# Antibody Fv variants against bovine FKBP2

The binder covered an aromatic-lined pocket and its surrounding loops on the PPIase domain of bovine FKBP2, a peptidyl-prolyl cis-trans isomerase. All structures and outcomes were computed rather than measured, so every effect on binding is a prediction.

Target sequence: GDVLHMHYTGKLEDGTEFDSSLPQNQPFVFSLGTGQVIKGWDQGLLGMCEGEKRKLVIPSELGYGERGAPPKIPGGATLVFEVELLKIE

Starting Fv: VH: EVQLVQSGAEVKKPGSSVKVSCKASGYTLRDYITSWVRQAPGQGLEWMGVIDPLEDILNYAQKFQGRVTITADESTSTAYMELSSLRSEDTAVYYCARHSETNLQLLAYWGQGTLVTVSS VL: NFMLTQPHSVSESPGKTVTISCTRSSGNFSLFSFQWYQQRPGSAPTTVIYEDTKRPSGVPDRFSGSIDSSSNSASLTISGLKTEDEADYYCQSSLLLTHIVVFGGGTKLTVL

Backbone model:
């Protein structure tokens, strides 16, 4: 339920970047554990502290599943996120 | 053939609620992303919220947070948008739109729109 | 979230070319794609451009899209203008992680 301010970079296993907050230098803001993001984020970000950096390796069942998020994310893809928690509200 | 057929026009009083339905045919509702978008007379398109039943993602535009509820009923292949505490500025045409299967950011298929008029 | 800014209106003569801009409010959002919709009075919007530059089947090749990532903007260009192109045009982008959708304010195209 906490509101997190994050920077992130998301890549496929082969290193292909599909999303990032860094080029805009604008934090991504969302409520944790409420289904606003993929399950791998809601689960994988639990217990993060302000200033912490974390690498998440998210299997497709906790990401975008067999459907994917085409065209950038194919079905069945494992996702690698590097995240930084900037602020908890 | 993908089709989205919405419920008919409604006239509502301030303070009441409206629930607009969006009957999906030609695809499995649960597998696809549905957005709701409204348009007040003479105004632009305004996104209200989105549901992804497959991945259990649900988001609302901040402006409508607390007043809008979006659901999907797979058994009837129907998505719903309910807006409560209606005001005159909620008078608008309300659309459901299904996102594309090949580009999830594209609103590829649109319902015909439902006019909701809020007047005293 | 971000905002998308479009000119309120543009006009041009038949046979000429018009360009409608769409600018995101902050940062360089080069990783996001832009869609363009056409809306005629009384009708739901229809897609004319998706993924920055792609046209759906049935959309004439005189409609084209482009991106300028240095200015964090997209453009819809309509060449060989016809009176039937007179409509409202909306740009749209979204956030992949949340499926949140953002529309520009819309541009009324008048063909004089």
């Amino acid at each position: 339920g906490d509101v997190l301010h994050m920077h992130y970079t998301g890549k496929l296993e082969d290193g292909t970047e599909f999303d990032s907050s860094l080029p805009q230098n604008q934090p991504f803001v969302f409520s944790l554990g409420t289904g606003q993001v993929i399950k791998g984020w809601d689960q994988g970000l639990l217990g993060m502290c302000e200033g912490e950096k974390r690498k998440l390796v998210i299997p497709s069942e906790l990401g975008y599943g067999e459907r994917g998020a085409p065209p950038k994310i194919p079905g069945g893809a494992t996702l690698v996120f590097e995240v930084e928690l900037l602020k908890i509200e | 053939e993908v089709q989205l057929v919405q419920s008919g026009a409604e006239v509502k009083k301030p303070g009441s609620s409206v629930k607009v339905s969006c009957k999906a045919s030609g695809y499995t509702l649960r597998d696809y992303i549905t957005s709701w978008v409204r348009q007040a007379p003479g105004q632009g398109l305004e996104w209200m919220g989105v549901i992804d039943p497959l991945e259990d993602i649900l988001n609302y535009a901040q402006k409508f947070q607390g007043r809008v509820t979006i659901t999907a009923d797979e058994s009837t292949s129907t998505a719903y948008m309910e807006l409560s505490s209606l005001r005159s500025e909620d008078t608008a045409v309300y659309y459901c739109a299904r996102h594309s299967e090949t580009n999830l950011q594209l609103l590829a298929y649109w319902g015909q729109g439902t006019l909701v008029t809020v007047s005293s | 979230n971000f905002m998308l800014t479009q000119p309120h209106s543009v006009s041009e003569s038949p046979g000429k070319t018009v360009t409608i801009s769409c600018t995101r409010s902050s940062g360089n959002f080069s990783l996001f794609s832009f869609q363009w919709y056409q809306q005629r009075p009384g009708s739901a919007p229809t897609t004319v451009i998706y993924e920055d530059t792609k046209r759906p089947s049935g959309v004439p090749d005189r409609f084209s899209g482009s991106i300028d990532s240095s200015s964090n903007s997209a453009s819809l260009t309509i060449s060989g203008l016809k009176t039937e192109d007179e409509a409202d045009y909306y740009c749209q982008s979204s956030l992949l992680l949340t499926h949140i959708v953002v529309f520009g304010g819309g541009t009324k195209l008048t063909v004089l």

Binder residues are marked HC (heavy chain) or LC (light chain), and unmarked residues belong to the target. Numbering is sequential along each chain and follows no antibody scheme.

At the start, LC L97 in CDR-L3 sat among F28, V37, I38, W41 and F81. CDR-H2 ran along G35 to K39 and reached Y64 and R67, while CDR-H3 lay against A69 to P71. Each mutant was built on the best design so far, called the baseline, and compared with it.

## HC L58I, LC N28S and LC L31S

Against the target, this mutant was predicted to perform on par with the baseline. HC I58 kept the main-chain hydrogen bond to G35, which needs no particular side chain. In CDR-L1, LC S31 gave up leucine's contact with D19, but LC S30 took it over and LC S28 bonded to the S20 backbone, possibly compensating.

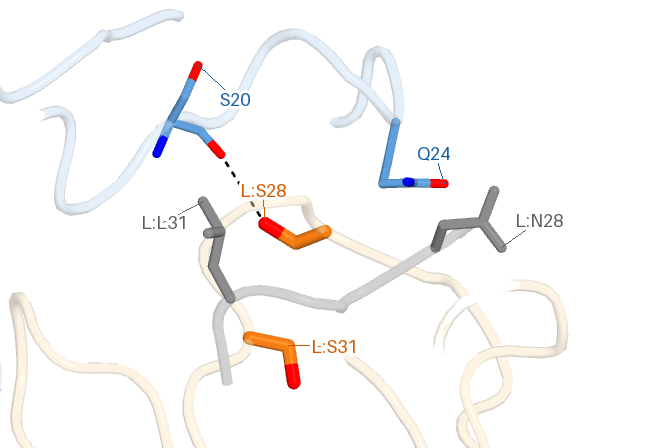
LC N28S and LC L31S near S20 and Q24, with the old binder overlaid on the new pose, old side chains gray, new ones orange and target residues blue. Only one of the repeated predictions is pictured each time, with dashes for its possible hydrogen bonds; some don't hold up in repeat predictions, and the text doesn't count them.

## HC L58N and LC L31R

In terms of predicted binding, this pair was a step backward. HC N58 preserved the G35 bond, whereas LC R31 only grazed D19, where leucine had packed. Despite the opposite charges, no salt bridge formed. Arginine may have fitted poorly, although its effect was not isolated.

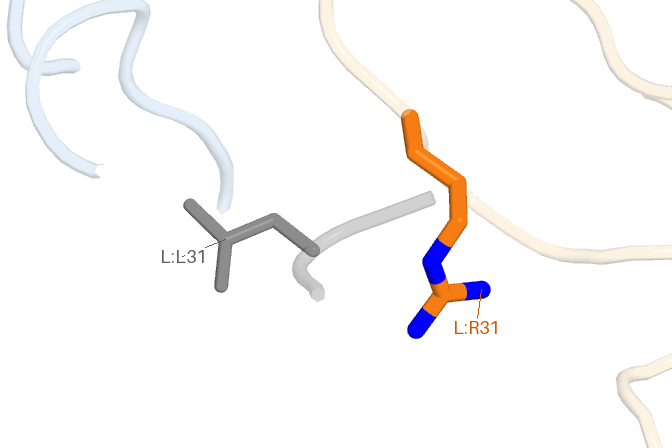
LC L31R, with the old binder overlaid on the new pose.

## HC I57T, HC N59S and LC E51R

For this mutant, computed affinity declined sharply. The shorter HC T57 lost isoleucine's packing against V37 and I38, and HC S59 lost asparagine's hydrogen bond and packing with Q36. LC R51 in CDR-L2 still rested on P71. The pose shifted, breaking the G35 bond and the salt bridge from HC D56 to K39, which suggested that CDR-H2 had lost its footing.

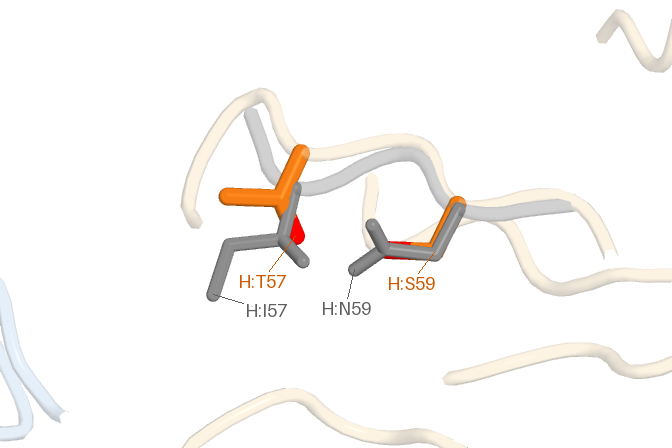
HC I57T and HC N59S, with the old binder superimposed on the new pose.

## HC T102W and LC N28E

Benchmarked against the baseline, this mutant ranked about equally for predicted binding. HC W102 in CDR-H3 skimmed P70 and P71 just as threonine had, so its large ring found no extra packing. LC E28 turned a marginal contact with P23 into packing and a main-chain hydrogen bond, without evident benefit.

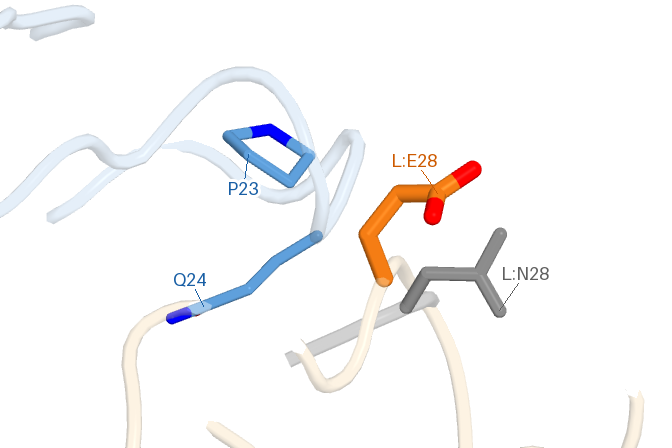
LC N28E beside P23 and Q24.

## HC I57K, HC L58I and HC N103S

The binder bearing these mutations underperformed the baseline in the prediction. HC K57 only brushed the V37 and I38 patch that isoleucine had covered, and both the G35 bond and the K39 salt bridge disappeared. HC S103 also gave up packing against P71. A loosened CDR-H2 was a plausible cause, but no single mutation could be blamed.

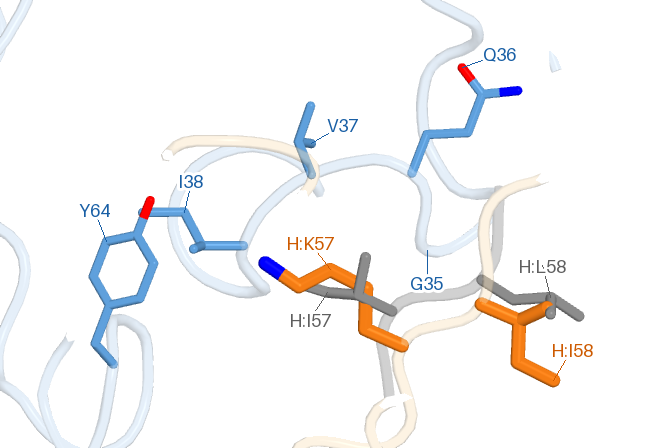
HC I57K and HC L58I with G35, Q36, V37, I38 and Y64.

## HC D31E and LC F29N

Against the target, this mutant was modelled as performing on par with the baseline. HC E31 in CDR-H1 stayed at the fringe of R67 despite its longer reach. LC N29 made a backbone hydrogen bond to Q24, which phenylalanine had only grazed, but the ranking hardly moved.

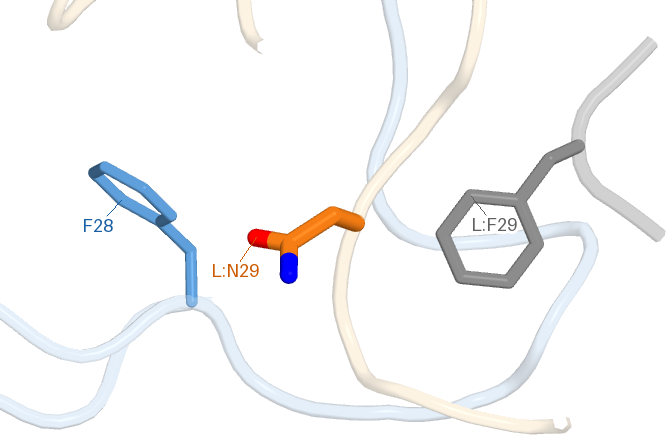
LC F29N near target F28, with the old binder overlaid on the new pose.

## HC I57S and HC N59Q

In terms of predicted binding, this pair was a large step backward. HC S57 left V37 and I38, while HC Q59, one methylene longer than asparagine, failed to keep the bond to the Q36 backbone. The G35 bond and K39 salt bridge were lost again. This edge seemed to need nonpolar bulk, a precisely placed amide, or both.

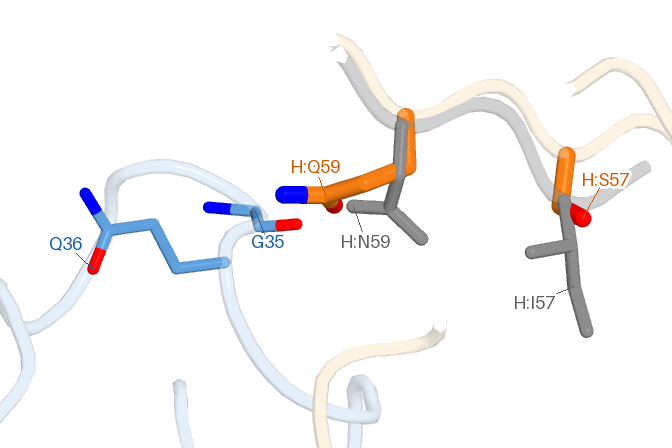
HC I57S and HC N59Q near G35 and Q36, with the old binder laid over the new pose.

## LC F29I, LC P56Y and LC L96I

For this mutant, computed affinity held steady. LC I96 traded leucine's packing against F18 and I73 for K72 and kept its backbone bond to Y64, suggesting room for either aliphatic shape. Neither LC I29 nor LC Y56 made lasting contact with the target. The starting design remained the baseline.

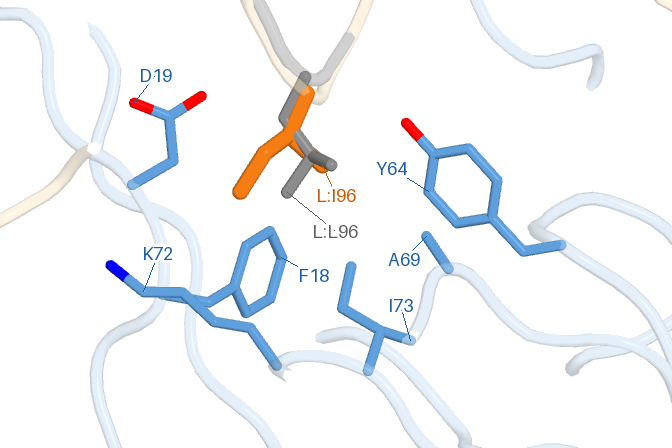
LC L96I among F18, D19, Y64, A69, K72 and I73.

## HC L104T and LC L31T

Benchmarked against the baseline, this mutant ranked higher for predicted binding. HC T104 retained leucine's packing against A69 and P70 and its main-chain bond with P70, while the new hydroxyl also bonded to the P70 backbone. LC T31 reached F18 as well as D19. Either could have contributed, and both were carried forward.

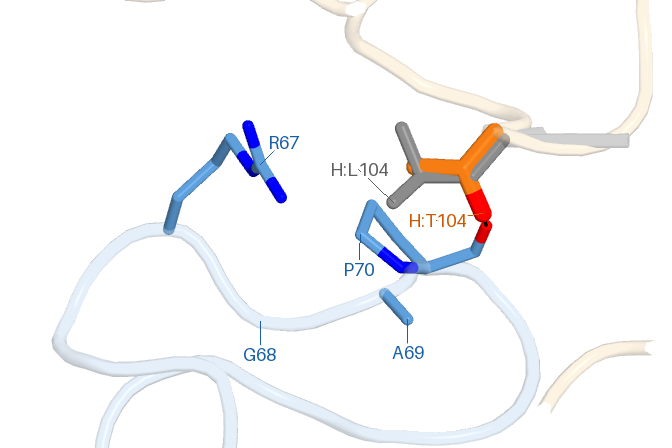
HC L104T alongside R67, G68, A69 and P70.

## HC T102S and HC N103S

The binder bearing these serines was predicted to perform like the baseline. HC S102 remained peripheral, and HC S103 lost asparagine's packing against P71. That contact appeared dispensable, or was offset by new backbone bonds from HC D31 to R67 and from LC T31 to K72.

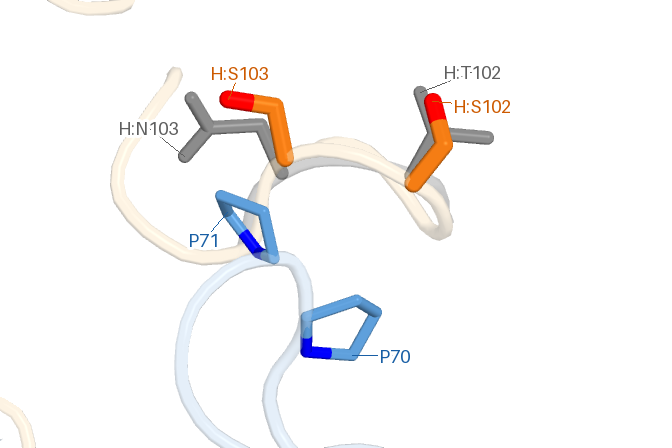
HC T102S and HC N103S beside P70 and P71.

## HC E55L, HC I57K and LC T31S

Against the target, this mutant was expected to perform on par with the baseline. HC L55 lay against Y64 as glutamate had, and LC S31 lost F18 but hydrogen-bonded to D19. HC K57 lost I38 yet this time held V37, perhaps through its aliphatic stem, and the G35 bond and K39 salt bridge survived. Tolerance of lysine thus seemed to depend on context.

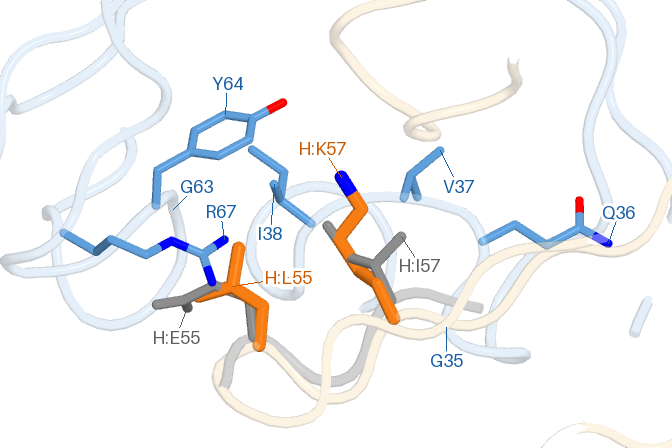
HC E55L and HC I57K with target residues including V37, I38 and Y64.

## HC T104L

In terms of predicted binding, this reversion was a step backward. Leucine kept the packing and the main-chain bond but had no hydroxyl to offer the P70 backbone. As a lone mutation, it showed that threonine was favored here, probably because a small polar side chain suits the exposed backbone of this loop.

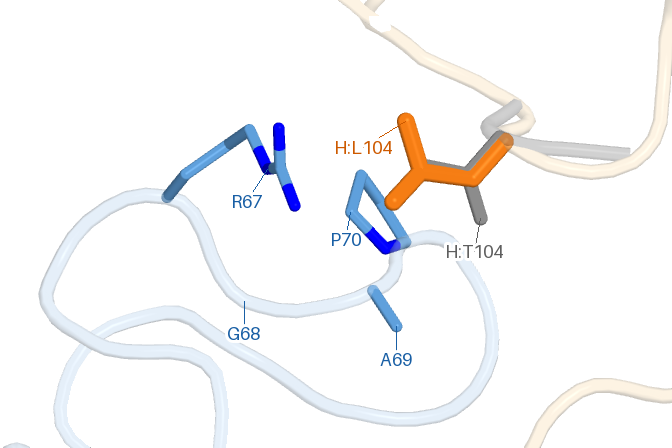
HC T104L alongside R67, G68, A69 and P70.

## HC T102E, HC N103S and LC L95E

For this mutant, computed affinity improved. HC E102 stayed marginal, HC S103 drew away from P71, and LC E95 just grazed F28, where leucine had made no lasting contact. Elsewhere, LC L97 gained F81 and lost V37. These contacts did not explain the result. All three mutations entered the baseline.

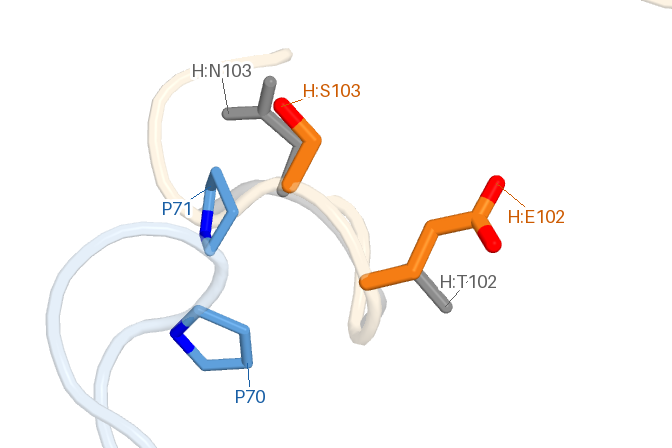
HC T102E and HC N103S beside P70 and P71.

## LC F29S

Benchmarked against the baseline, LC F29S ranked slightly higher for predicted binding. Phenylalanine had rested on Q24, whereas serine hydrogen-bonded to D19. Its CDR-L1 neighbors gained backbone bonds to Q24, Y8 and S20, although LC L96 lost its bond to Y64. The smaller residue may have let the loop settle closer, and it was kept.

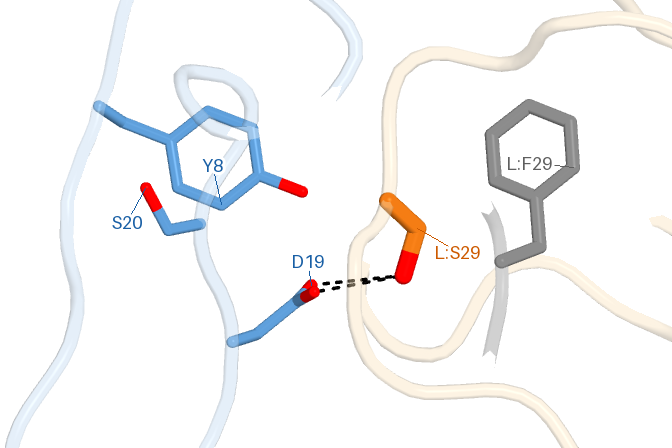
LC F29S with Y8, D19 and S20, the old binder overlaid on the new pose.

## HC E55L, LC S30K and LC L96I

The binder bearing these mutations performed like the baseline in the prediction. LC K30 gave up serine's hydrogen bonds with D19 and S20. LC I96 lost F18 but packed against D19, A69, K72 and I73 and restored the Y64 bond, while HC L55 stayed on Y64. Gains and losses may have cancelled, and the baseline stood.

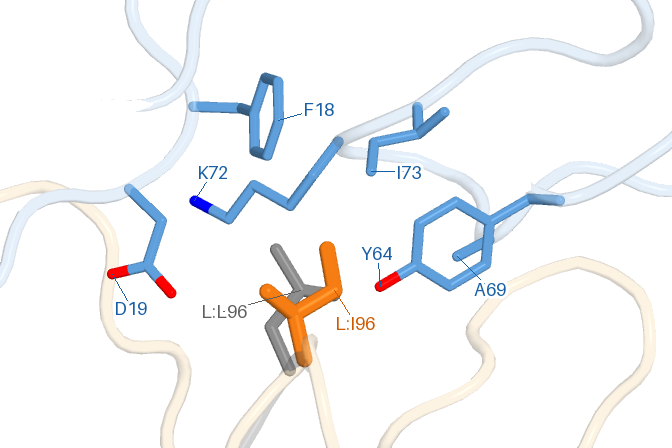
LC L96I surrounded by F18, D19, Y64, A69, K72 and I73.

## HC D31E and HC E55N

Against the target, this mutant was predicted to perform better than the baseline. HC N55 kept the packing against Y64 and added a hydrogen bond to its backbone, something an amide can donate and a carboxylate cannot. HC I57 also reached Y64, while HC E31 still only brushed R67. The contacts pointed toward HC E55N, though it was never tested alone. Both mutations were retained.

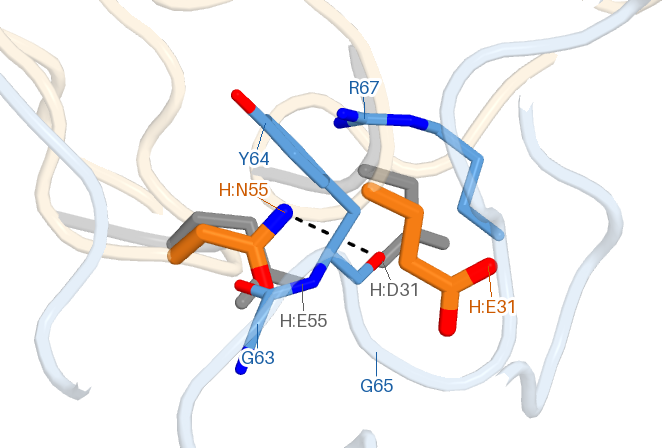
HC D31E and HC E55N with G63, Y64, G65 and R67.

## HC T104D and LC N28Q

In terms of predicted binding, this pair was neither a gain nor a loss. LC Q28 stayed on F28 but lost Q26 and the bond to Y8. HC D104 kept the A69 packing and main-chain bond but lacked threonine's side-chain bond to P70. That bond alone was therefore unlikely to explain threonine's advantage over leucine, and size or polarity may have mattered too. Neither mutation was adopted.

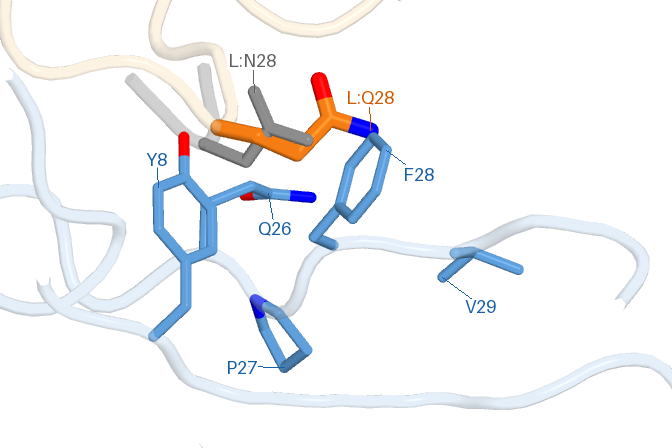
LC N28Q with Y8, Q26, P27, F28 and V29.

## The final design

The best design overall ranked far above the start for predicted binding, and its interface was modelled with confidence. It carried HC D31E, HC E55N, HC T102E, HC N103S and HC L104T, together with LC F29S, LC L31T and LC L95E.

Final Fv: VH: EVQLVQSGAEVKKPGSSVKVSCKASGYTLREYITSWVRQAPGQGLEWMGVIDPLNDILNYAQKFQGRVTITADESTSTAYMELSSLRSEDTAVYYCARHSEESTQLLAYWGQGTLVTVSS VL: NFMLTQPHSVSESPGKTVTISCTRSSGNSSTFSFQWYQQRPGSAPTTVIYEDTKRPSGVPDRFSGSIDSSSNSASLTISGLKTEDEADYYCQSSELLTHIVVFGGGTKLTVL

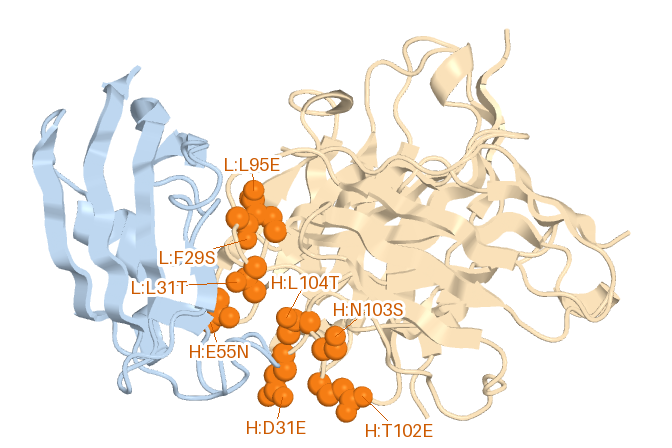
The whole final complex, with the target pale blue, the binder pale orange and side chains that differ from the start as orange spheres.

## What FKBP2 wanted from a binder

The predictions favored a nonpolar center with compact polar residues around it. LC L97, which was never varied, occupied the pocket against Y8, W41 and F81, flanked by LC T98 on F28 and by leucine or isoleucine at LC 96. In CDR-H2, the preferred arrangement placed hydrophobic HC I57 on V37 and I38 and the HC N59 amide on Q36, with the HC 58 backbone bonded to G35. HC D52 and HC D56, also unvaried, formed salt bridges with R67 and K39.

At the rim, the models favored threonine over leucine at HC 104 and, slightly, serine over phenylalanine at LC 29. Asparagine at HC 55, threonine at LC 31 and glutamates at HC 31, HC 102 and LC 95 appeared in improved designs, but only alongside other mutations.

The predictions argued most strongly against shrinking HC I57 to a small polar residue while also replacing HC N59. They also disfavored leucine at HC 104 and arginine at LC 31 paired with HC L58N, and they made lysine at HC 57 a risk that depended on the surrounding sequence.